Mutations at the interface of a minibinder and a YceI family protein

The surface covered by this 77-residue minibinder consists of a loop and nearby helical segments on its target, a YceI family protein from Chitinophagaceae. All structures and binding effects described here come from computation rather than experiment.

Target sequence (possibly one domain of the protein): MKKLFIQTLTLIVLLTSCKKTNENKTEHYAINTPNTAIEWKGYLLSGYFNKGTFSVDGSDLRVKDGQVTGGSFSIPISSINVVNLDGPPKEQLESHLKSQDFFNILLHPTASFKITAVEPYSATGQDAVSGANYLITGRFTLLGVTKSISFPGRIIVAANTLQAEAMFTINRVDYGMSYAADPALGEHHILPTVDIHLNITATKQ

Starting binder: MEEELEKLKKRNPKLYKQAKKLLEEAESDPSLSDSARESFLIFFKMFLEYVLQPDYDEEKAETVFENLVQLYEQLRR

Predicted starting complex, target first:
Amino acid sequence: MKKLFIQTLTLIVLLTSCKKTNENKTEHYAINTPNTAIEWKGYLLSGYFNKGTFSVDGSDLRVKDGQVTGGSFSIPISSINVVNLDGPPKEQLESHLKSQDFFNILLHPTASFKITAVEPYSATGQDAVSGANYLITGRFTLLGVTKSISFPGRIIVAANTLQAEAMFTINRVDYGMSYAADPALGEHHILPTVDIHLNITATKQ
Amino acid sequence: MEEELEKLKKRNPKLYKQAKKLLEEAESDPSLSDSARESFLIFFKMFLEYVLQPDYDEEKAETVFENLVQLYEQLRR
Repeated sequence: MKKLFIQTLTLIVLLTSCKKTNENKTEHYAINTPNTAIEWKGYLLSGYFNKGTFSVDGSDLRVKDGQVTGGSFSIPISSINVVNLDGPPKEQLESHLKSQDFFNILLHPTASFKITAVEPYSATGQDAVSGANYLITGRFTLLGVTKSISFPGRIIVAANTLQAEAMFTINRVDYGMSYAADPALGEHHILPTVDIHLNITATKQ
Repeated sequence: MEEELEKLKKRNPKLYKQAKKLLEEAESDPSLSDSARESFLIFFKMFLEYVLQPDYDEEKAETVFENLVQLYEQLRR
């Protein structure tokens, strides 16, 4: 009995030593702001559109075993940049977008996104982004209203870089952005749906 | 607006003093273009509208004022 107990203890120690080889560590990636774009496109009923960008400020992407496990992003409304107009019309639209009619920048200076799930996704021939490999779910906050949204995207994690691309739509009315959202306005109607195209570049810290 | 500023003075004298100082700085700031000054005045009127609401909240009013100050700094060159 004593000899068998000693041999059993030795085996337990060896088994626990083998289990230590399964350490997991979280790696952090920071958004490369110059190489990252959040593109938006909004439509009038006629099909005329305005388009532009936002930048990302402050981010943390967490990666474990080559997979994104979480992250958060802050989107300053002051970074809105209309790209289909120049000069005074551009300035006027940007001021209007910052006003109470749209982003209401004084009360809501930032929008935000917090990743809550990143799940494997089998790409189809009909995905908006070629090679979509993950379904990204997160809490999107706009005008102080938070909604969970999900969209497929392509996420590529390399040794020192992370690249992601996604294309999806949001409904601005769901967040209380209702200016000109009444279809009875006819030619002055601005569609509730907004096209979003994300191009994210991040660097391992 | 002079009338709205007098209402703010009665409601929150400390915030009034800060807001009036900011307005005077913006009106005389040589780093602002005419367009930038015009944009600031629009946002300043939005600030006054908010802080004069019947459902006034002092913590929110301070936050909105801080956001107005940040907008002013972004408008400067």

Binder helices 3 and 4 face target residues Ser78, Glu91 and the stretch from Ser95 to Pro109. Every mutation is in the binder, and each variant is compared with the parent sequence, the best design up to that point.

1. Here Ser39→Glu/Met46→Phe is examined. Predicted binding is enhanced by it. On helix 3, Ser39 only grazes target Ser95, whereas Glu39 forms a salt bridge with target Lys98. Met46 lies against target Ser99 and Leu106, and Phe46 keeps the Ser99 contact. The charge pair is a plausible source of the gain, although neither mutation is tested alone. Both enter the parent sequence.

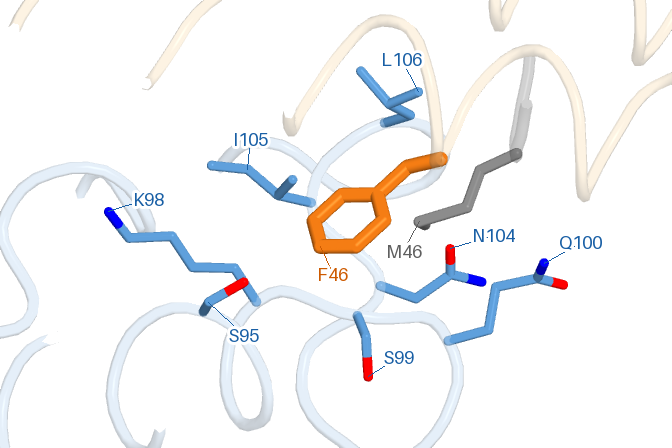
Met46→Phe near target Lys98, Ser99 and Leu106, with the old side chain in gray, the new one in orange and target residues in blue. The close-ups each come from a single predicted structure, whose polar contacts are dashed; some don't hold up in repeat predictions, and the text doesn't count them.

2. After Phe46→Tyr, the predicted affinity is about the same. Phenylalanine rests on target Ser99, while tyrosine only brushes Ser99 and Leu106. Either aromatic ring appears acceptable, with no evident benefit from the hydroxyl. Phe46 stays.

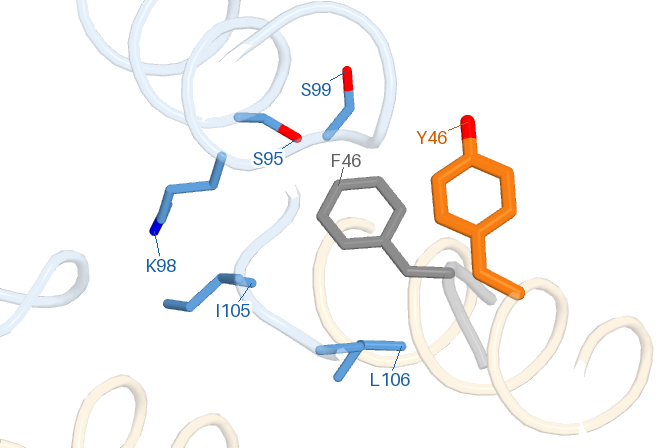
Phe46→Tyr beside target Ser99 and Leu106.

3. With Leu71→Asp in place, predicted binding is far weaker than for the parent sequence. Leu71, on helix 4, lightly touches target Ile105 and Leu106; the variant cannot be placed reliably on the target. A carboxylate is probably a poor substitute for leucine beside these nonpolar side chains. Leu71 is retained.

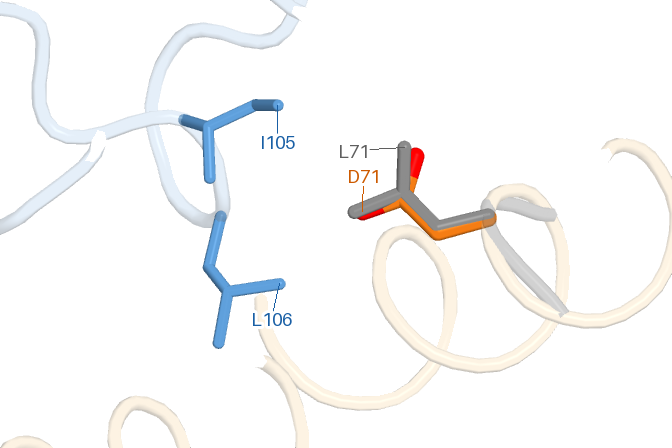
Leu71→Asp laid onto the parent's pose, near target Ile105 and Leu106.

4. The mutation Phe43→Tyr greatly improves predicted binding. Phe43, on helix 3, lies against target Lys98 and Ile105. Tyrosine preserves these contacts, hydrogen-bonds to Lys98 and reaches Leu106. Binder Phe46 also settles against target Ile105, and Leu71 against Leu106. The hydroxyl seems to secure the ring and tighten the surrounding packing. Tyr43 joins the parent sequence.

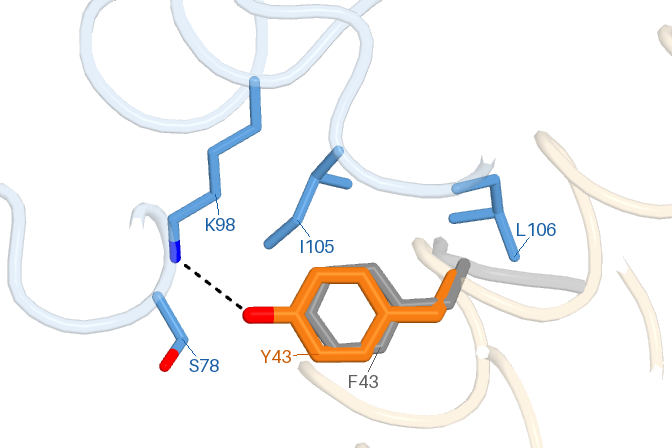
Phe43→Tyr among target Lys98, Ile105 and Leu106.

5. Here Asn67→Met is examined. Predicted binding is greatly diminished by it. Asn67, on helix 4, hydrogen-bonds to the backbone of target Leu106 and contacts Pro109. Methionine touches both residues but cannot replace that bond. Binder Tyr43 also loses its Lys98 hydrogen bond and Leu106 contact, and Leu71 leaves Ile105. The asparagine amide may hold the target loop in register, and it is kept.

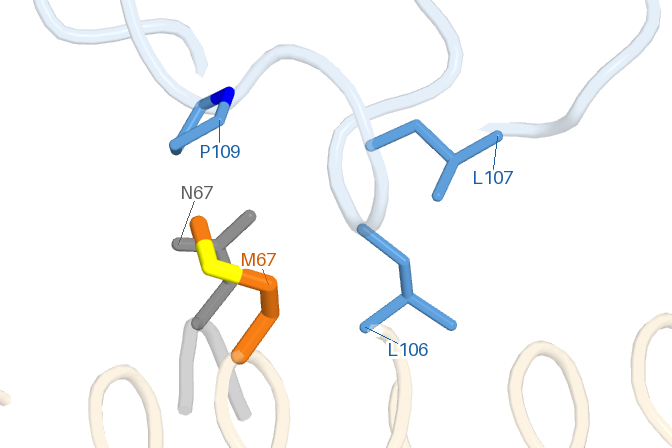
Asn67→Met beside target Leu106, Leu107 and Pro109.

6. After Phe46→Gln/Tyr50→Thr/Asn67→Trp, the predicted affinity is much lower, and no dependable binding arrangement emerges. In the parent sequence, Phe46 spans target Lys98, Ser99, Ile105 and Leu106, while Tyr50, further along helix 3, skims Gln100 and Leu107. Both rings give way to polar groups, and bulky tryptophan replaces the backbone-binding Asn67. Any of these could contribute, and none is kept.

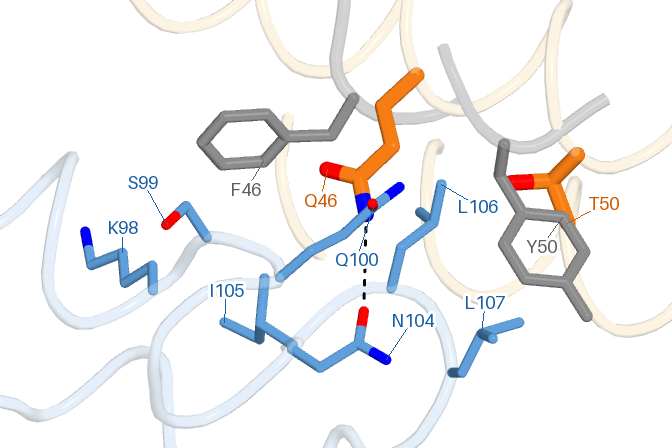
Phe46→Gln and Tyr50→Thr along target Lys98, Ser99, Gln100, Leu106 and Leu107.

7. With Gln53→Arg/Val64→Leu/Gln74→Thr in place, predicted binding is far weaker, and the binder's position is uncertain. Gln53, in a binder loop, had hydrogen-bonded to target Gln100. On helix 4, Val64 had contacted target Leu106 and Leu107, and Gln74 had hydrogen-bonded to Ser78. The new side chains may have the wrong reach, but their effects cannot be separated. The parent sequence stands.

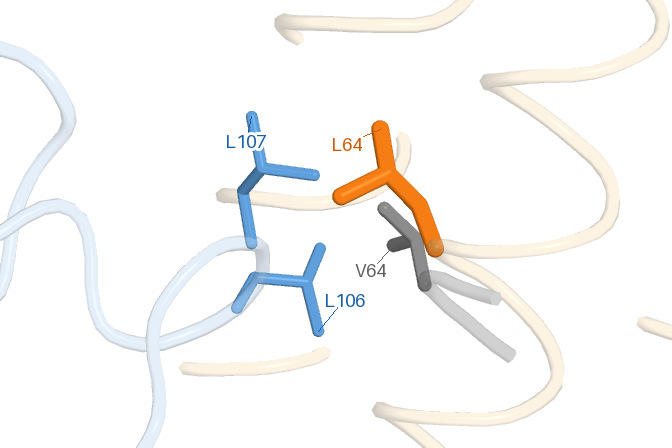
Val64→Leu next to target Leu106 and Leu107.

8. The mutation Tyr43→Ile sharply weakens predicted binding. Isoleucine still meets target Lys98 and Leu106, but the hydrogen bond and the Ile105 contact disappear. Binder Phe46 separates from Ile105 and Leu106, Leu71 separates from Leu106, and Glu38 approaches the like-charged target Glu91. Hydrophobicity alone appears insufficient here, and Tyr43 remains.

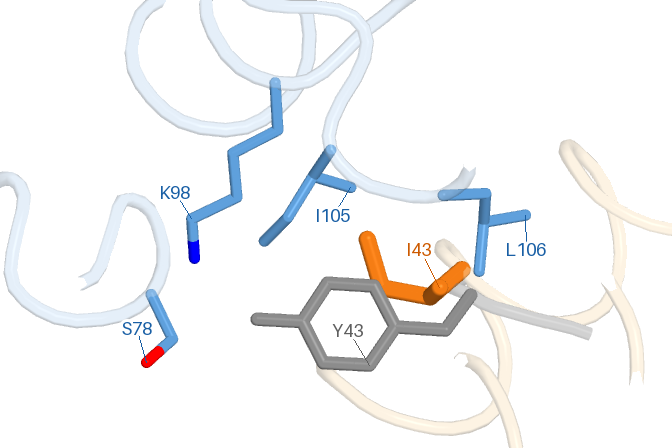
Tyr43→Ile near target Lys98, Ile105 and Leu106.

9. Here Glu49→Met/Leu71→Phe is examined. Predicted binding is greatly diminished by it. Position 49, on helix 3, only grazes target Gln100 in either form. Phe71 keeps leucine's contacts with target Ile105 and Leu106 and adds Pro109. However, binder Tyr43 and Leu68 lose Leu106, and Phe46 loses Ile105. The larger ring may displace its neighbors, although a role for Met49 is not excluded. Neither mutation is adopted.

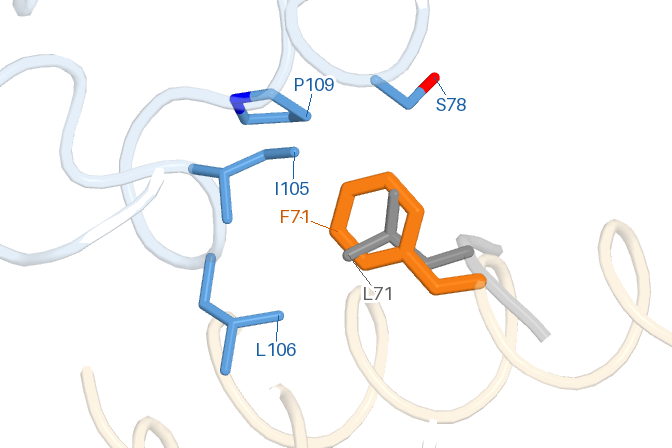
Leu71→Phe beside target Ile105, Leu106 and Pro109.

10. After Phe47→Met/Val64→Glu/Asn67→His, the predicted affinity is much lower and the binder shifts. Position 47, on helix 3, remains in slight contact with target Leu106. Glu64 gives up Leu107, meets Ser99 and hydrogen-bonds to Gln100. His67 trades the Leu106 backbone bond for one to target Asn104. Binder Tyr50 and Lys60 gain contacts, but Glu39 and Tyr43 lose their bonds to target Lys98, and Phe46 leaves Ser99. The new interactions apparently do not compensate, and the parent sequence is retained.

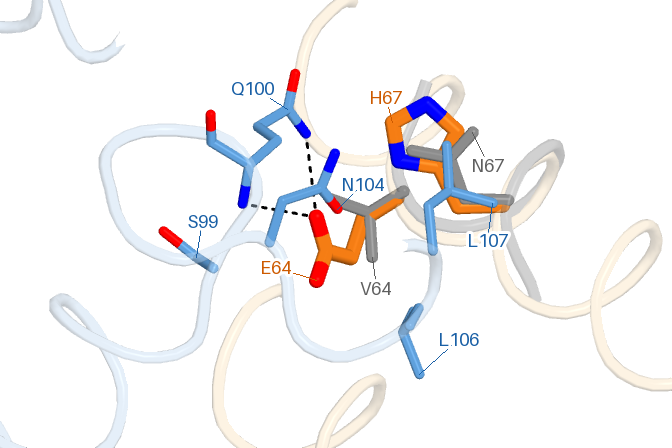
Asn67→His and Val64→Glu near target Gln100, Asn104 and Leu106, with the old binder laid onto the new pose.

11. With Leu71→Val in place, predicted binding is far weaker, and no reliable placement is found. Valine is also nonpolar, but it is shorter and branches next to the backbone. It may fail to reach target Ile105 and Leu106 as leucine does, and it is less favorable in a helix. Leu71 stays.

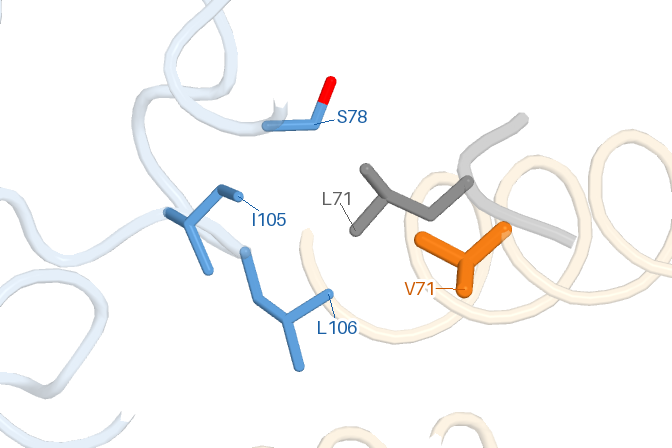
Leu71→Val facing target Ile105 and Leu106.

12. The combination Phe46→His/Val64→Ile/Gln74→Leu greatly weakens predicted binding and leaves the complex poorly defined. Histidine offers a smaller, more polar ring to the surface around target Ser99. Isoleucine adds bulk beside Leu106 and Leu107, and leucine cannot form the side-chain hydrogen bond to Ser78. The responsible mutation is unknown, and all are discarded.

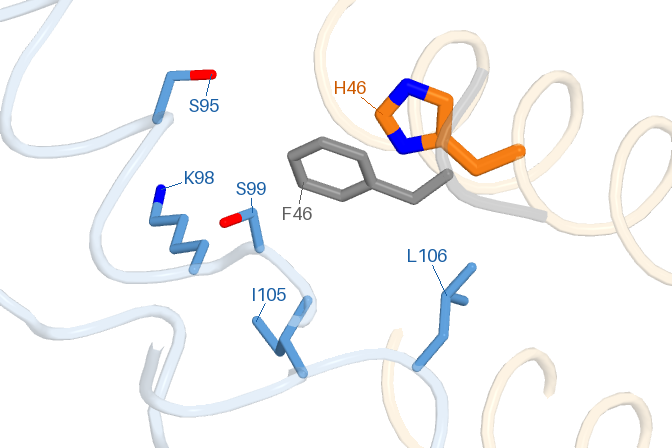
Phe46→His near target Lys98, Ser99, Ile105 and Leu106.

13. Here Glu38→Lys/Tyr50→Phe/Gln74→Glu is examined. Predicted binding is enhanced by it. Position 38, on helix 3, has no persistent target contact before or after. Tyr50 only skims target Gln100 and Leu107, whereas Phe50 packs against Leu107. Glu74 preserves the hydrogen bond to target Ser78. Closer nonpolar packing could explain the gain, but no mutation is isolated. All three enter the parent sequence.

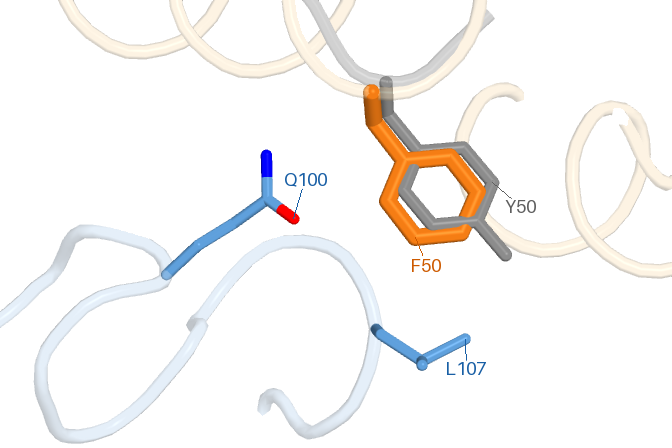
Tyr50→Phe beside target Gln100 and Leu107.

14. After Phe46→Asn/Leu71→Ile, the predicted affinity is much lower, with no trustworthy model of the complex. Small, polar asparagine replaces the ring covering target Lys98, Ser99 and Leu106. Isoleucine matches leucine in size but branches like valine, which may alter its fit against Ile105 and Leu106. Either change could be responsible, and neither is kept.

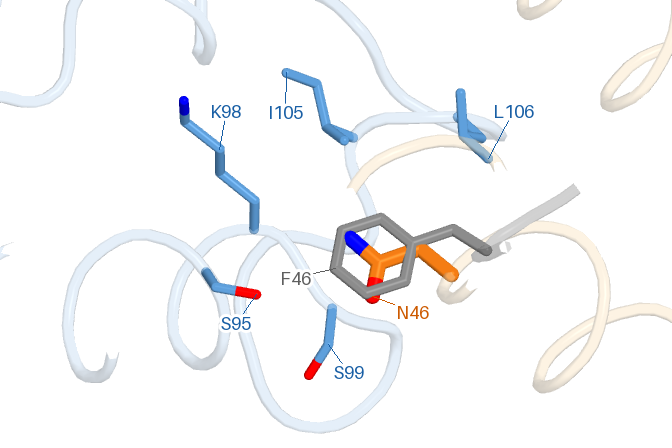
Phe46→Asn near target Lys98, Ser99 and Leu106.

15. With Tyr43→Leu/Phe50→Thr in place, predicted binding is far weaker. Leu43 loses the hydrogen bond to target Lys98 and only brushes Ile105 and Leu106. Thr50 exchanges packing on Leu107 for a hydrogen bond to Gln100. Binder Phe47 and Tyr56 gain contacts with Leu106 and Leu107, respectively, while Val64 loses Leu107. The result is consistent with variant 8, although Thr50 may share the cost. The parent sequence is unchanged.

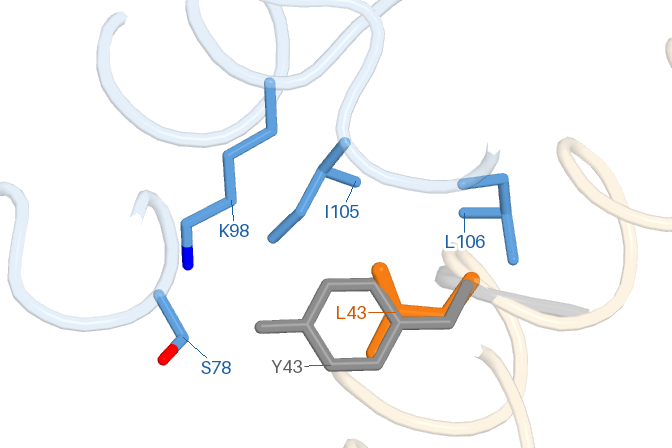
Tyr43→Leu beside target Lys98, Ile105 and Leu106.

The best design overall is variant 13, which carries Glu38→Lys/Ser39→Glu/Phe43→Tyr/Met46→Phe/Tyr50→Phe/Gln74→Glu. Its interface is modelled with confidence, and its predicted binding is far stronger than that of the starting binder.

Final binder: MEEELEKLKKRNPKLYKQAKKLLEEAESDPSLSDSARKEFLIYFKFFLEFVLQPDYDEEKAETVFENLVQLYEELRR

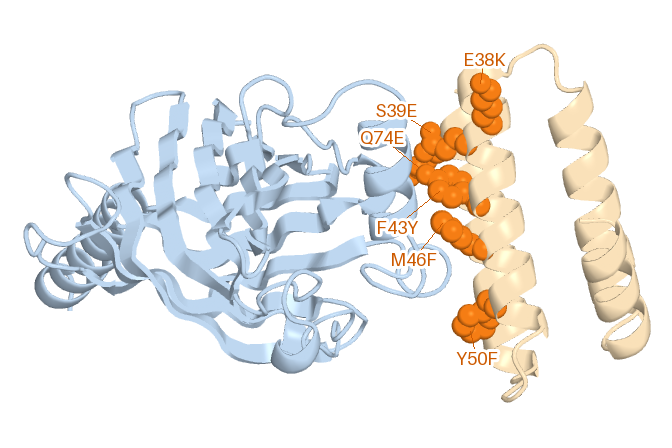
The whole final complex, with the target in pale blue, the binder in pale orange and side chains that differ from the start as orange spheres.

The predictions favor a binder that encloses the target's nonpolar Ile105, Leu106 and Leu107 and secures them with well-placed polar bonds. The clearest preferences are tyrosine at binder position 43, which both packs and bonds to target Lys98, asparagine at 67 for the Leu106 backbone, and leucine at 71. Position 46 accepts phenylalanine or tyrosine. Phe50, Val64 and Leu68 complete the nonpolar surface, while Glu39, Gln53 and Glu74 pair with target Lys98, Gln100 and Ser78, although these positions are not tested individually.

The predictions disfavor an aliphatic side chain at 43, loss of the amide at 67, and a charged or differently shaped residue at 71. Polar replacements for the rings at 46 and 50 also fare poorly, though only in combination with other mutations. New contacts appear to be of little value when they come at the expense of the bonds to Lys98 or the packing around Leu106.